Substitutions in a minibinder against a phage DNA-binding protein

The surface this binder covers combines a helical patch of leucine and methionine, bordered by charged side chains, with neighbouring strands and loops. It belongs to a DNA-binding protein from an uncultured Caudovirales phage, and the sequence shown may be one domain of that protein.

Target: MISLDAKRIVKRFGGRIELWRRLSANGQHISVKTIEKWMERNSIPSARLLILMDLAKKEKLPLDLDEYTIKSK

Starting minibinder, 72 residues: STPQERAFVRAGQLIIQRLQALHNLREERAKGPGSKRARAAKRVVESFERQMAAMAKVDADLAHFFRQVMAQ

Backbone model:
């Protein structure tokens, strides 16, 4: 089973607080606590994936998902 | 949830399913390049890619996300 390396992805956006700010500025209200849970689990829920891909595009931060895959479990 | 939110969820599921299939394909190729198992794993990847293509035909917002993922 694979998952996405949430810790590295959150770092790509500048850390959990900066990701929260960027999401909020783009109308996405995902709490810091939720982002911290992604990092704790080191996984991004599929329900949130396109939100992050859309944010990455809008912020011009290329996000190649294959670079962030990890073997899990 | 809105129709767009539901579409984003489904698209995210397909993206993750394709990534899992790609991982399996790489593992099978590492065990035996060109094997029956590797070819079967490739067909699974292609099945998810066809589902993504079908969604992209009816949803232009999803088309651009799928194109980005498949170009990687």

All structures here are predicted, and every effect on binding is computed from them rather than measured. Each design modifies the incumbent, the best design so far. Target residues are labelled as such, and all others belong to the binder, which meets the target through helix 1, helix 3 and its tail.

Q: Tell me if F8V, Q13Y and V69I together compromise binding.

A: Yes, predicted binding suffers severely. In helix 1, Phe8 rests on target Leu50 and Gln13 grazes target Ser46, while Val69 in helix 3 meets target Met53. The variant cannot be placed reliably, so contacts cannot identify a culprit. The starting design remains the incumbent.

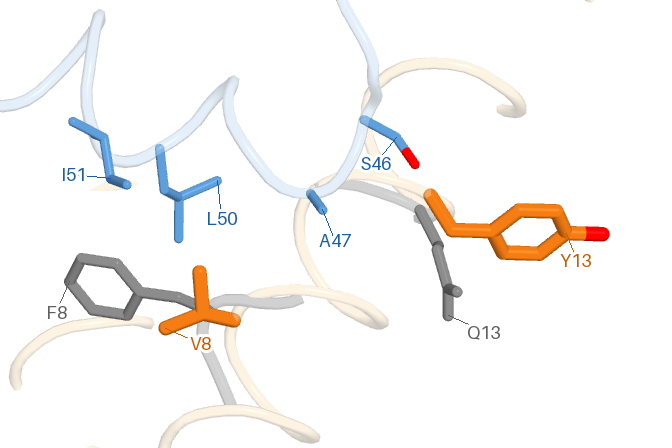
F8V and Q13Y beside target Ser46, Ala47, Leu50 and Ile51, with old side chains gray, new ones orange and target residues blue. The close-ups each come from a single predicted structure, whose polar contacts are dashed; the discussion ignores those that don't recur across predictions.

Q: Imagine the incumbent with I16L, E27M and F65L. How does its affinity compare?

A: Predicted affinity is far lower. Ile16 sits against target Leu4 and Leu49, Glu27 pairs with target Lys71, and Phe65 covers target Leu50, Met53 and Asp54. Removing a charge while reshaping two hydrophobic side chains may be too disruptive, but no dependable complex emerges to confirm this.

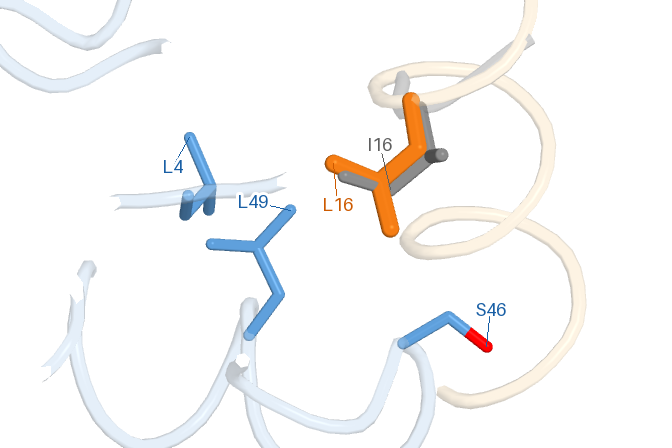
I16L near target Leu4, Ser46 and Leu49.

Q: F8Y, E27Y and F65M: good idea or bad idea for binding?

A: Bad idea; modelled binding drops. Tyr8 and Met65 keep their predecessors' partners, whereas Tyr27 gives up the salt bridge to target Lys71. That loss is a plausible cause, though it is not tested separately.

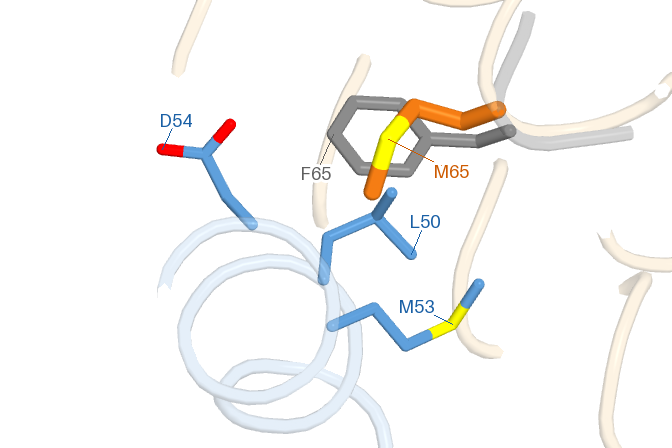
F65M beside target Leu50, Met53 and Asp54.

Q: Tell me if F8R compromises binding.

A: It doesn't; predicted binding strengthens, and this design becomes the incumbent. Arg8 lies against target Leu50 as Phe8 does, although His64 loses target Lys57 and Val69 loses target Met53. Arginine may suit this spot because its hydrocarbon stem covers the leucine while its positive tip complements nearby target Asp54.

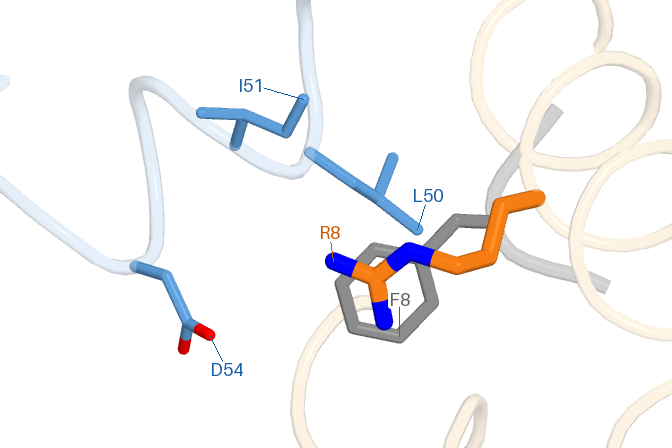
F8R near target Leu50, Ile51 and Asp54.

Q: Imagine a version differing only by R26N, F65L and Q72W. What happens to affinity?

A: It is expected to fall sharply. Asparagine cannot reproduce the salt bridge from Arg26 to target Asp66, and leucine offers less surface than Phe65. Tryptophan replaces the terminal Gln72, which hydrogen-bonds to the backbone of target Leu63 and Leu65. Any of these could matter, since the variant's placement is uncertain.

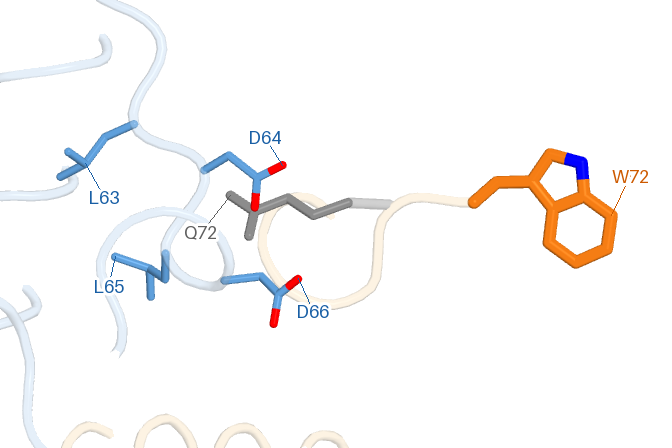
Q72W laid onto the incumbent's pose, beside target Leu63, Asp64, Leu65 and Asp66.

Q: Is Q68M a good or a bad idea for binding?

A: A bad one here; predicted binding drops. Gln68 in helix 3 only brushes target Met53, while Met68 leans on target Lys57. His64 and Val69 also recover their earlier contacts, so the contacts do not explain the decline.

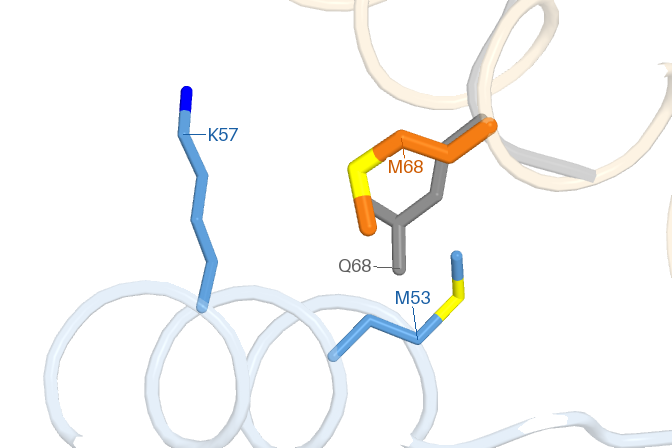
Q68M beside target Met53 and Lys57.

Q: Tell me if G12R compromises binding.

A: Yes, drastically in the prediction. Gly12 in helix 1 lies just within reach of target Ser46, Leu49 and Leu50. The variant finds no convincing binding position, probably because a large side chain cannot fit where the helix approaches so closely.

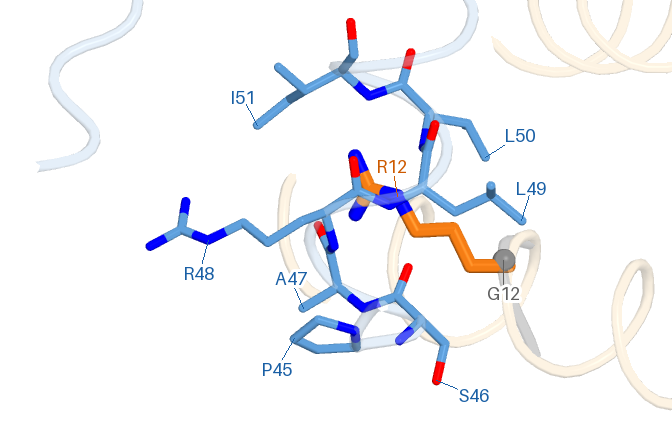
G12R laid onto the incumbent's pose, with target residues Pro45 through Ile51.

Q: Imagine adding A11F, H64D and F65K. How does affinity compare?

A: Predicted affinity is higher, and all three join F8R in the incumbent. Phe11 offers target Leu50 more surface than alanine does. Asp64 replaces a marginal histidine contact with a salt bridge to target Lys57. Lys65 preserves the packing against target Leu50, Met53 and Asp54 and adds a salt bridge to that aspartate. Together these gains apparently outweigh Asp61 approaching the like-charged target Asp54 and Leu19 leaving target Leu65.

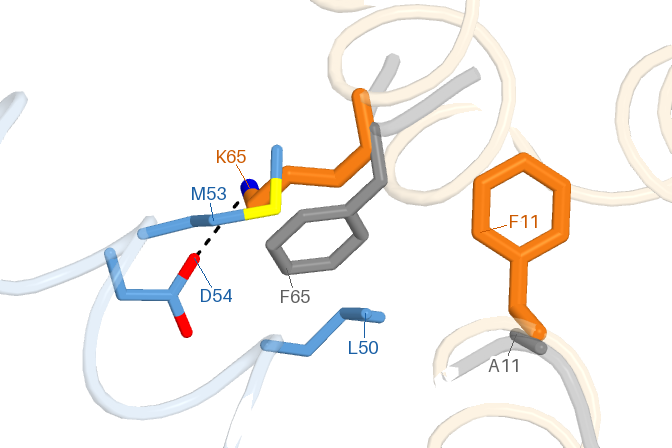
F65K and A11F beside target Leu50, Met53 and Asp54.

Q: R8E, I16P and D61T: good idea or bad?

A: Bad idea; computed binding plunges. In the incumbent, Arg8 also forms a salt bridge with target Asp54, which Glu8 cannot make. Pro16 loses target Leu4 and Leu49 and may distort helix 1, where Val9, His23 and Glu27 also lose contacts. Thr61 removes a like-charge pairing, but any benefit is swamped.

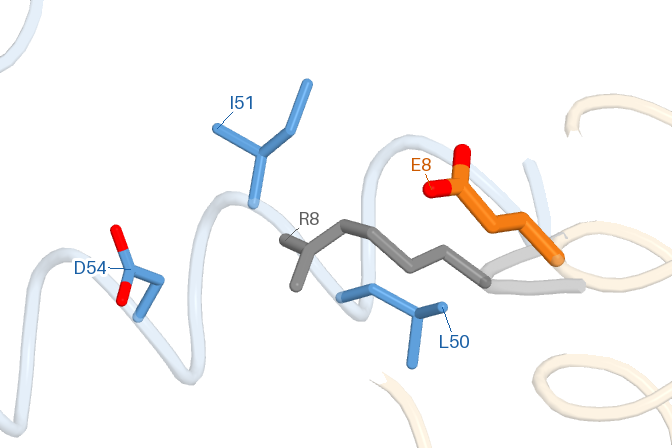
R8E near target Leu50, Ile51 and Asp54.

Q: Tell me if H23N, K65Y and Q72K compromise binding.

A: Yes, predicted binding weakens. Asn23 keeps target Ile2 but loses the histidine's packing and hydrogen bond with target Lys71. Tyr65 exchanges the salt bridge to target Asp54 for a hydrogen bond, and Lys72 trades backbone hydrogen bonds for a salt bridge to target Asp64. The new interactions seem not to repay the old.

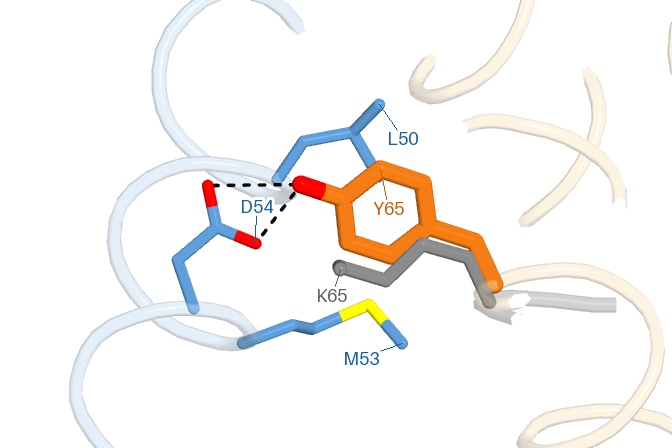
K65Y beside target Leu50, Met53 and Asp54.

Q: Imagine that I15L is the only difference. How does affinity compare?

A: Modelled affinity is lower. Ile15 in helix 1 nestles against target Leu49 and Met53, while Leu15 only skims the patch. Gln68 and Gln72 lose contacts too, although Leu19 regains target Leu65. Since the two side chains are isomers, the position of the branch probably decides the fit.

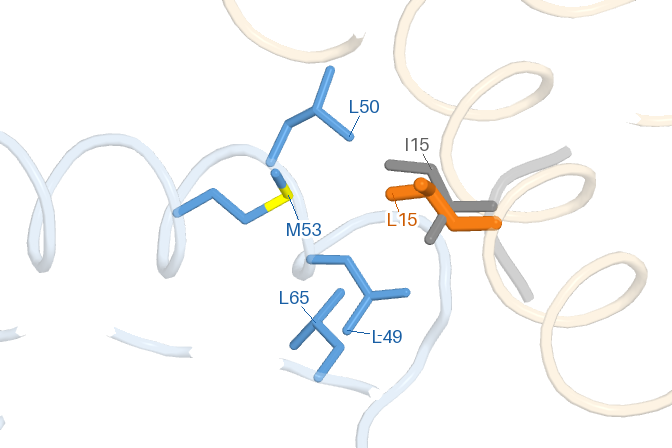
I15L among target Leu49, Leu50, Met53 and Leu65.

Q: E27A, D64P and K65Q: good or bad for binding?

A: Bad; predicted binding falls steeply. The salt bridges from these positions to target Lys71, Lys57 and Asp54 disappear, as does the one from Arg8. Proline may also strain helix 3. New hydrogen bonds, including one from Gln65 to the backbone of target Leu50, apparently cannot compensate.

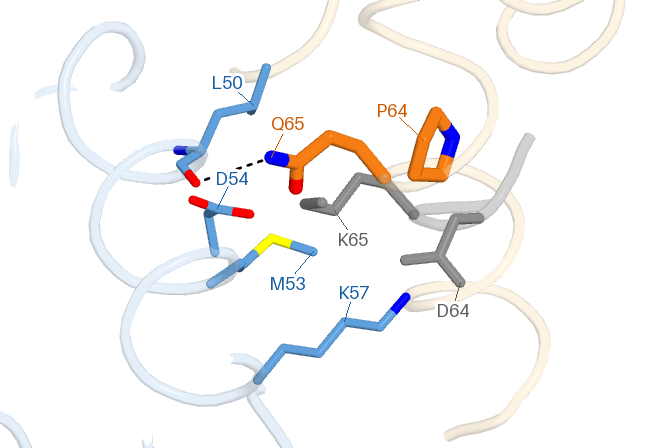
K65Q and D64P near target Leu50, Met53, Asp54 and Lys57.

Q: Tell me if Q68M compromises binding in the present incumbent.

A: No, predicted binding is about the same. Gln68 now rests on target Met53, and Met68 keeps that contact while adding target Lys57. The contrast with its earlier result suggests that its effect depends on neighbours, perhaps Asp64 and Lys65. The incumbent keeps Gln68.

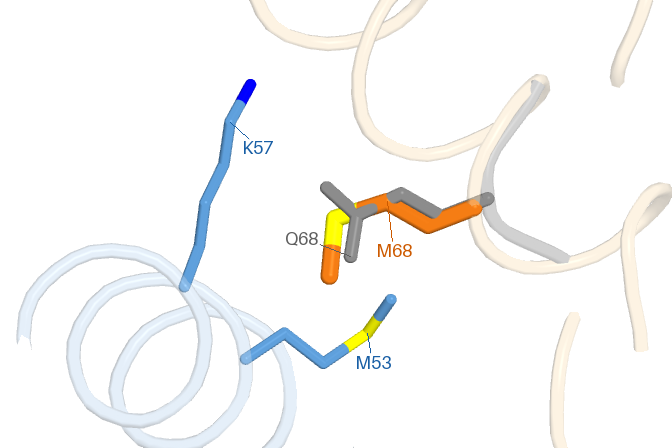
Q68M with target Met53 and Lys57.

Q: Imagine a version with Q20Y, R26K and V69I. Where does its affinity stand?

A: Far below the incumbent's, by prediction. Tyr20 still touches target Met1 and Ile2 but lacks the glutamine's hydrogen bond to the latter's backbone. Lys26, though positive, fails to hold target Asp66. Ile69 gains packing on target Met53 as Ile15 loses it. The missing polar links may explain much of the drop.

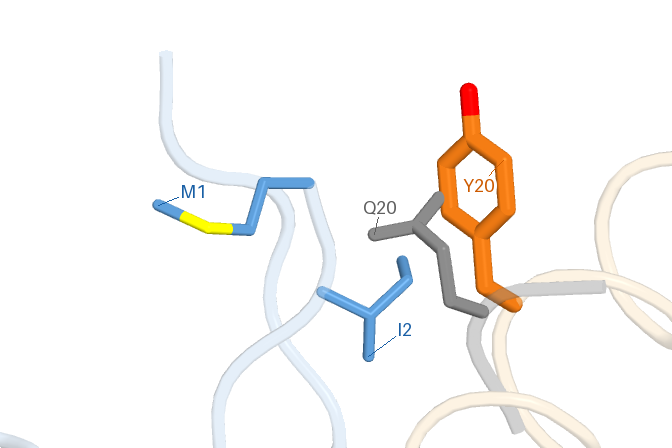
Q20Y beside target Met1 and Ile2.

Q: V9I, I15L and K65E: good idea or bad idea?

A: Bad idea; expected binding is much weaker. Ile9 retains the valine's contact with target Ala47, but Leu15, already unfavorable alone, loses target Leu49. Glu65 puts a negative charge beside target Asp54, probably turning attraction into repulsion.

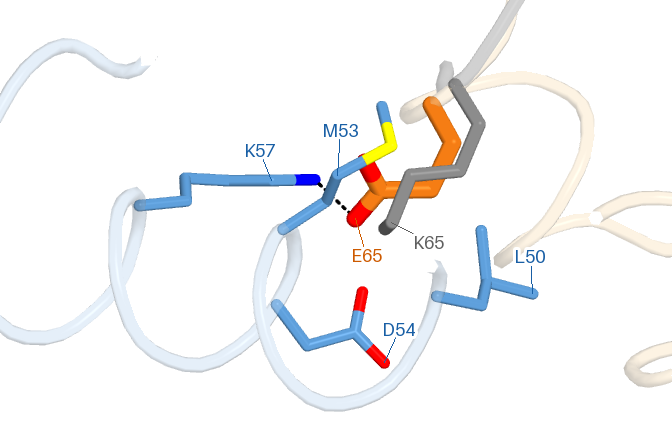
K65E near target Leu50, Met53, Asp54 and Lys57.

Q: Tell me if G12L, Q20G and D61K compromise binding.

A: Yes, modelled binding is badly compromised. Leu12 reaches target Leu49, Leu50 and Met53, but the binder shifts, and Phe11 and Ile15 lose those same partners. Gly20 gives up the hydrogen bond to target Ile2, and Lys61 finds no lasting partner. Leucine may act as a wedge that displaces existing packing.

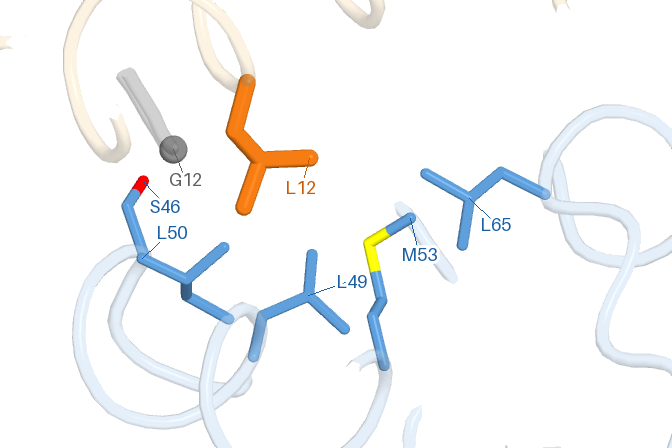
G12L among target Ser46, Leu49, Leu50, Met53 and Leu65.

Q: Imagine the incumbent carrying G12F, I16F and Q20Y. How does affinity compare?

A: Predicted affinity is far lower. Three aromatic rings now occupy the face of helix 1 that meets target Ile2, Leu4 and Leu49. Crowding would fit the other results at position 12, though there is no trustworthy complex to inspect.

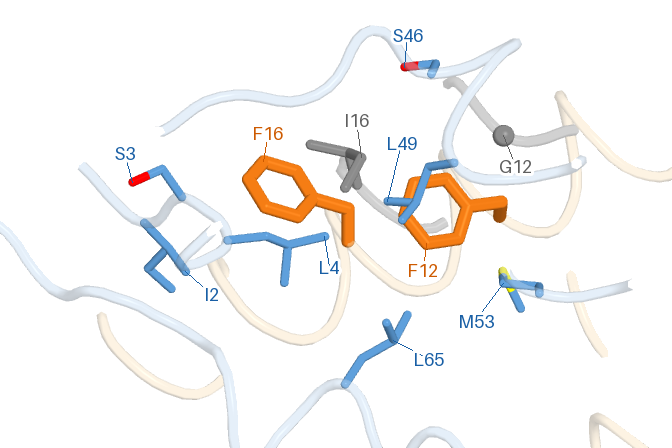
I16F and G12F near target Ile2, Leu4, Ser46, Leu49 and Met53.

Q: A71S: good idea or bad idea for binding?

A: Neither, really; computed binding holds steady, and the incumbent stays. Neither alanine nor serine at this position late in helix 3 makes a persistent target contact, which probably explains the indifference.

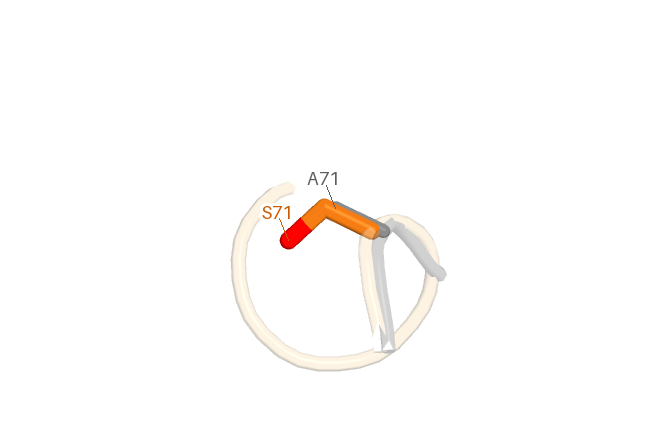
A71S, with no target residue close enough to be drawn.

Q: Tell me if D59N, Q68M and A71S compromise binding.

A: They don't; predicted binding strengthens, and all three are kept. Met68 spans target Met53 and Lys57, where glutamine meets only the methionine. Position 59, in a loop, and position 71 have no stable target contact before or after. Q68M and A71S are each neutral alone in this background, so the gain may come from removing the Asp59 charge or from the combination. The contacts do not settle which.

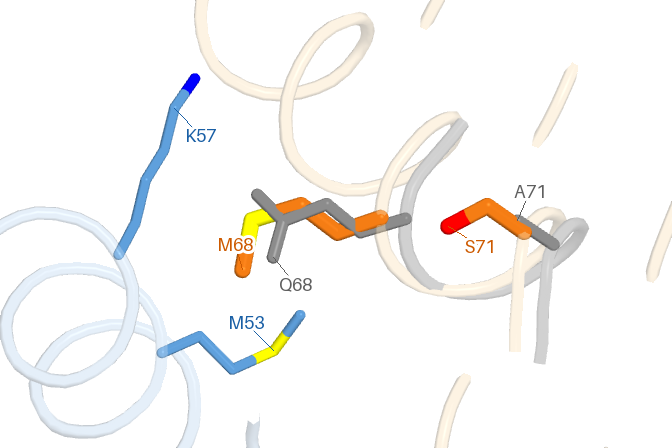
Q68M and A71S, with target Met53 and Lys57.

This last design is the best overall, with far better predicted binding than the start. It carries F8R, A11F, D59N, H64D, F65K, Q68M and A71S.

Final minibinder: STPQERARVRFGQLIIQRLQALHNLREERAKGPGSKRARAAKRVVESFERQMAAMAKVNADLADKFRMVMSQ

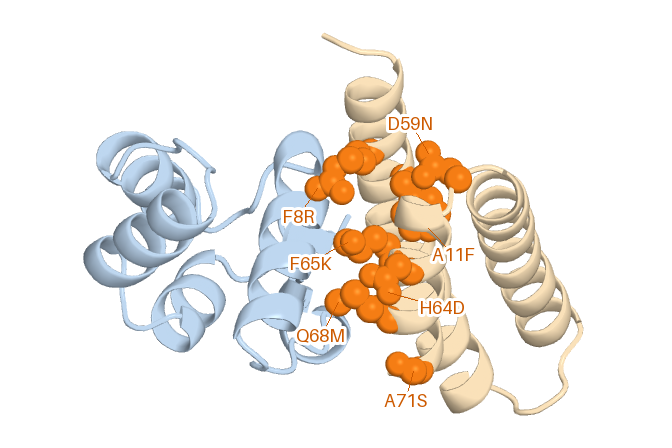
The final complex, with the target pale blue, the binder pale orange and side chains that differ from the start as orange spheres.

The predictions favor a closely fitted hydrophobic centre on helix 1: Val9 on target Ala47, Phe11 on target Leu50, Ile15 on target Leu49 and Met53, and Ile16 on target Leu4 and Leu49, with glycine at position 12. Around it they favor complementary charges, with Arg8 and Lys65 covering target Leu50 and pairing with target Asp54, Asp64 facing target Lys57, Arg26 facing target Asp66, and Glu27 facing target Lys71. The preferred design also keeps His23 against target Ile2 and Lys71, and Gln20 and Gln72 hydrogen-bonded to the target backbone. The value of Met68 depends on its surroundings.

The predictions disfavor bulk at position 12 and leucine at 15. On the less direct evidence of combined substitutions, they also disfavor proline in the contact helices, acidic side chains at 8 or 65, and the loss of the surrounding salt bridges and backbone hydrogen bonds.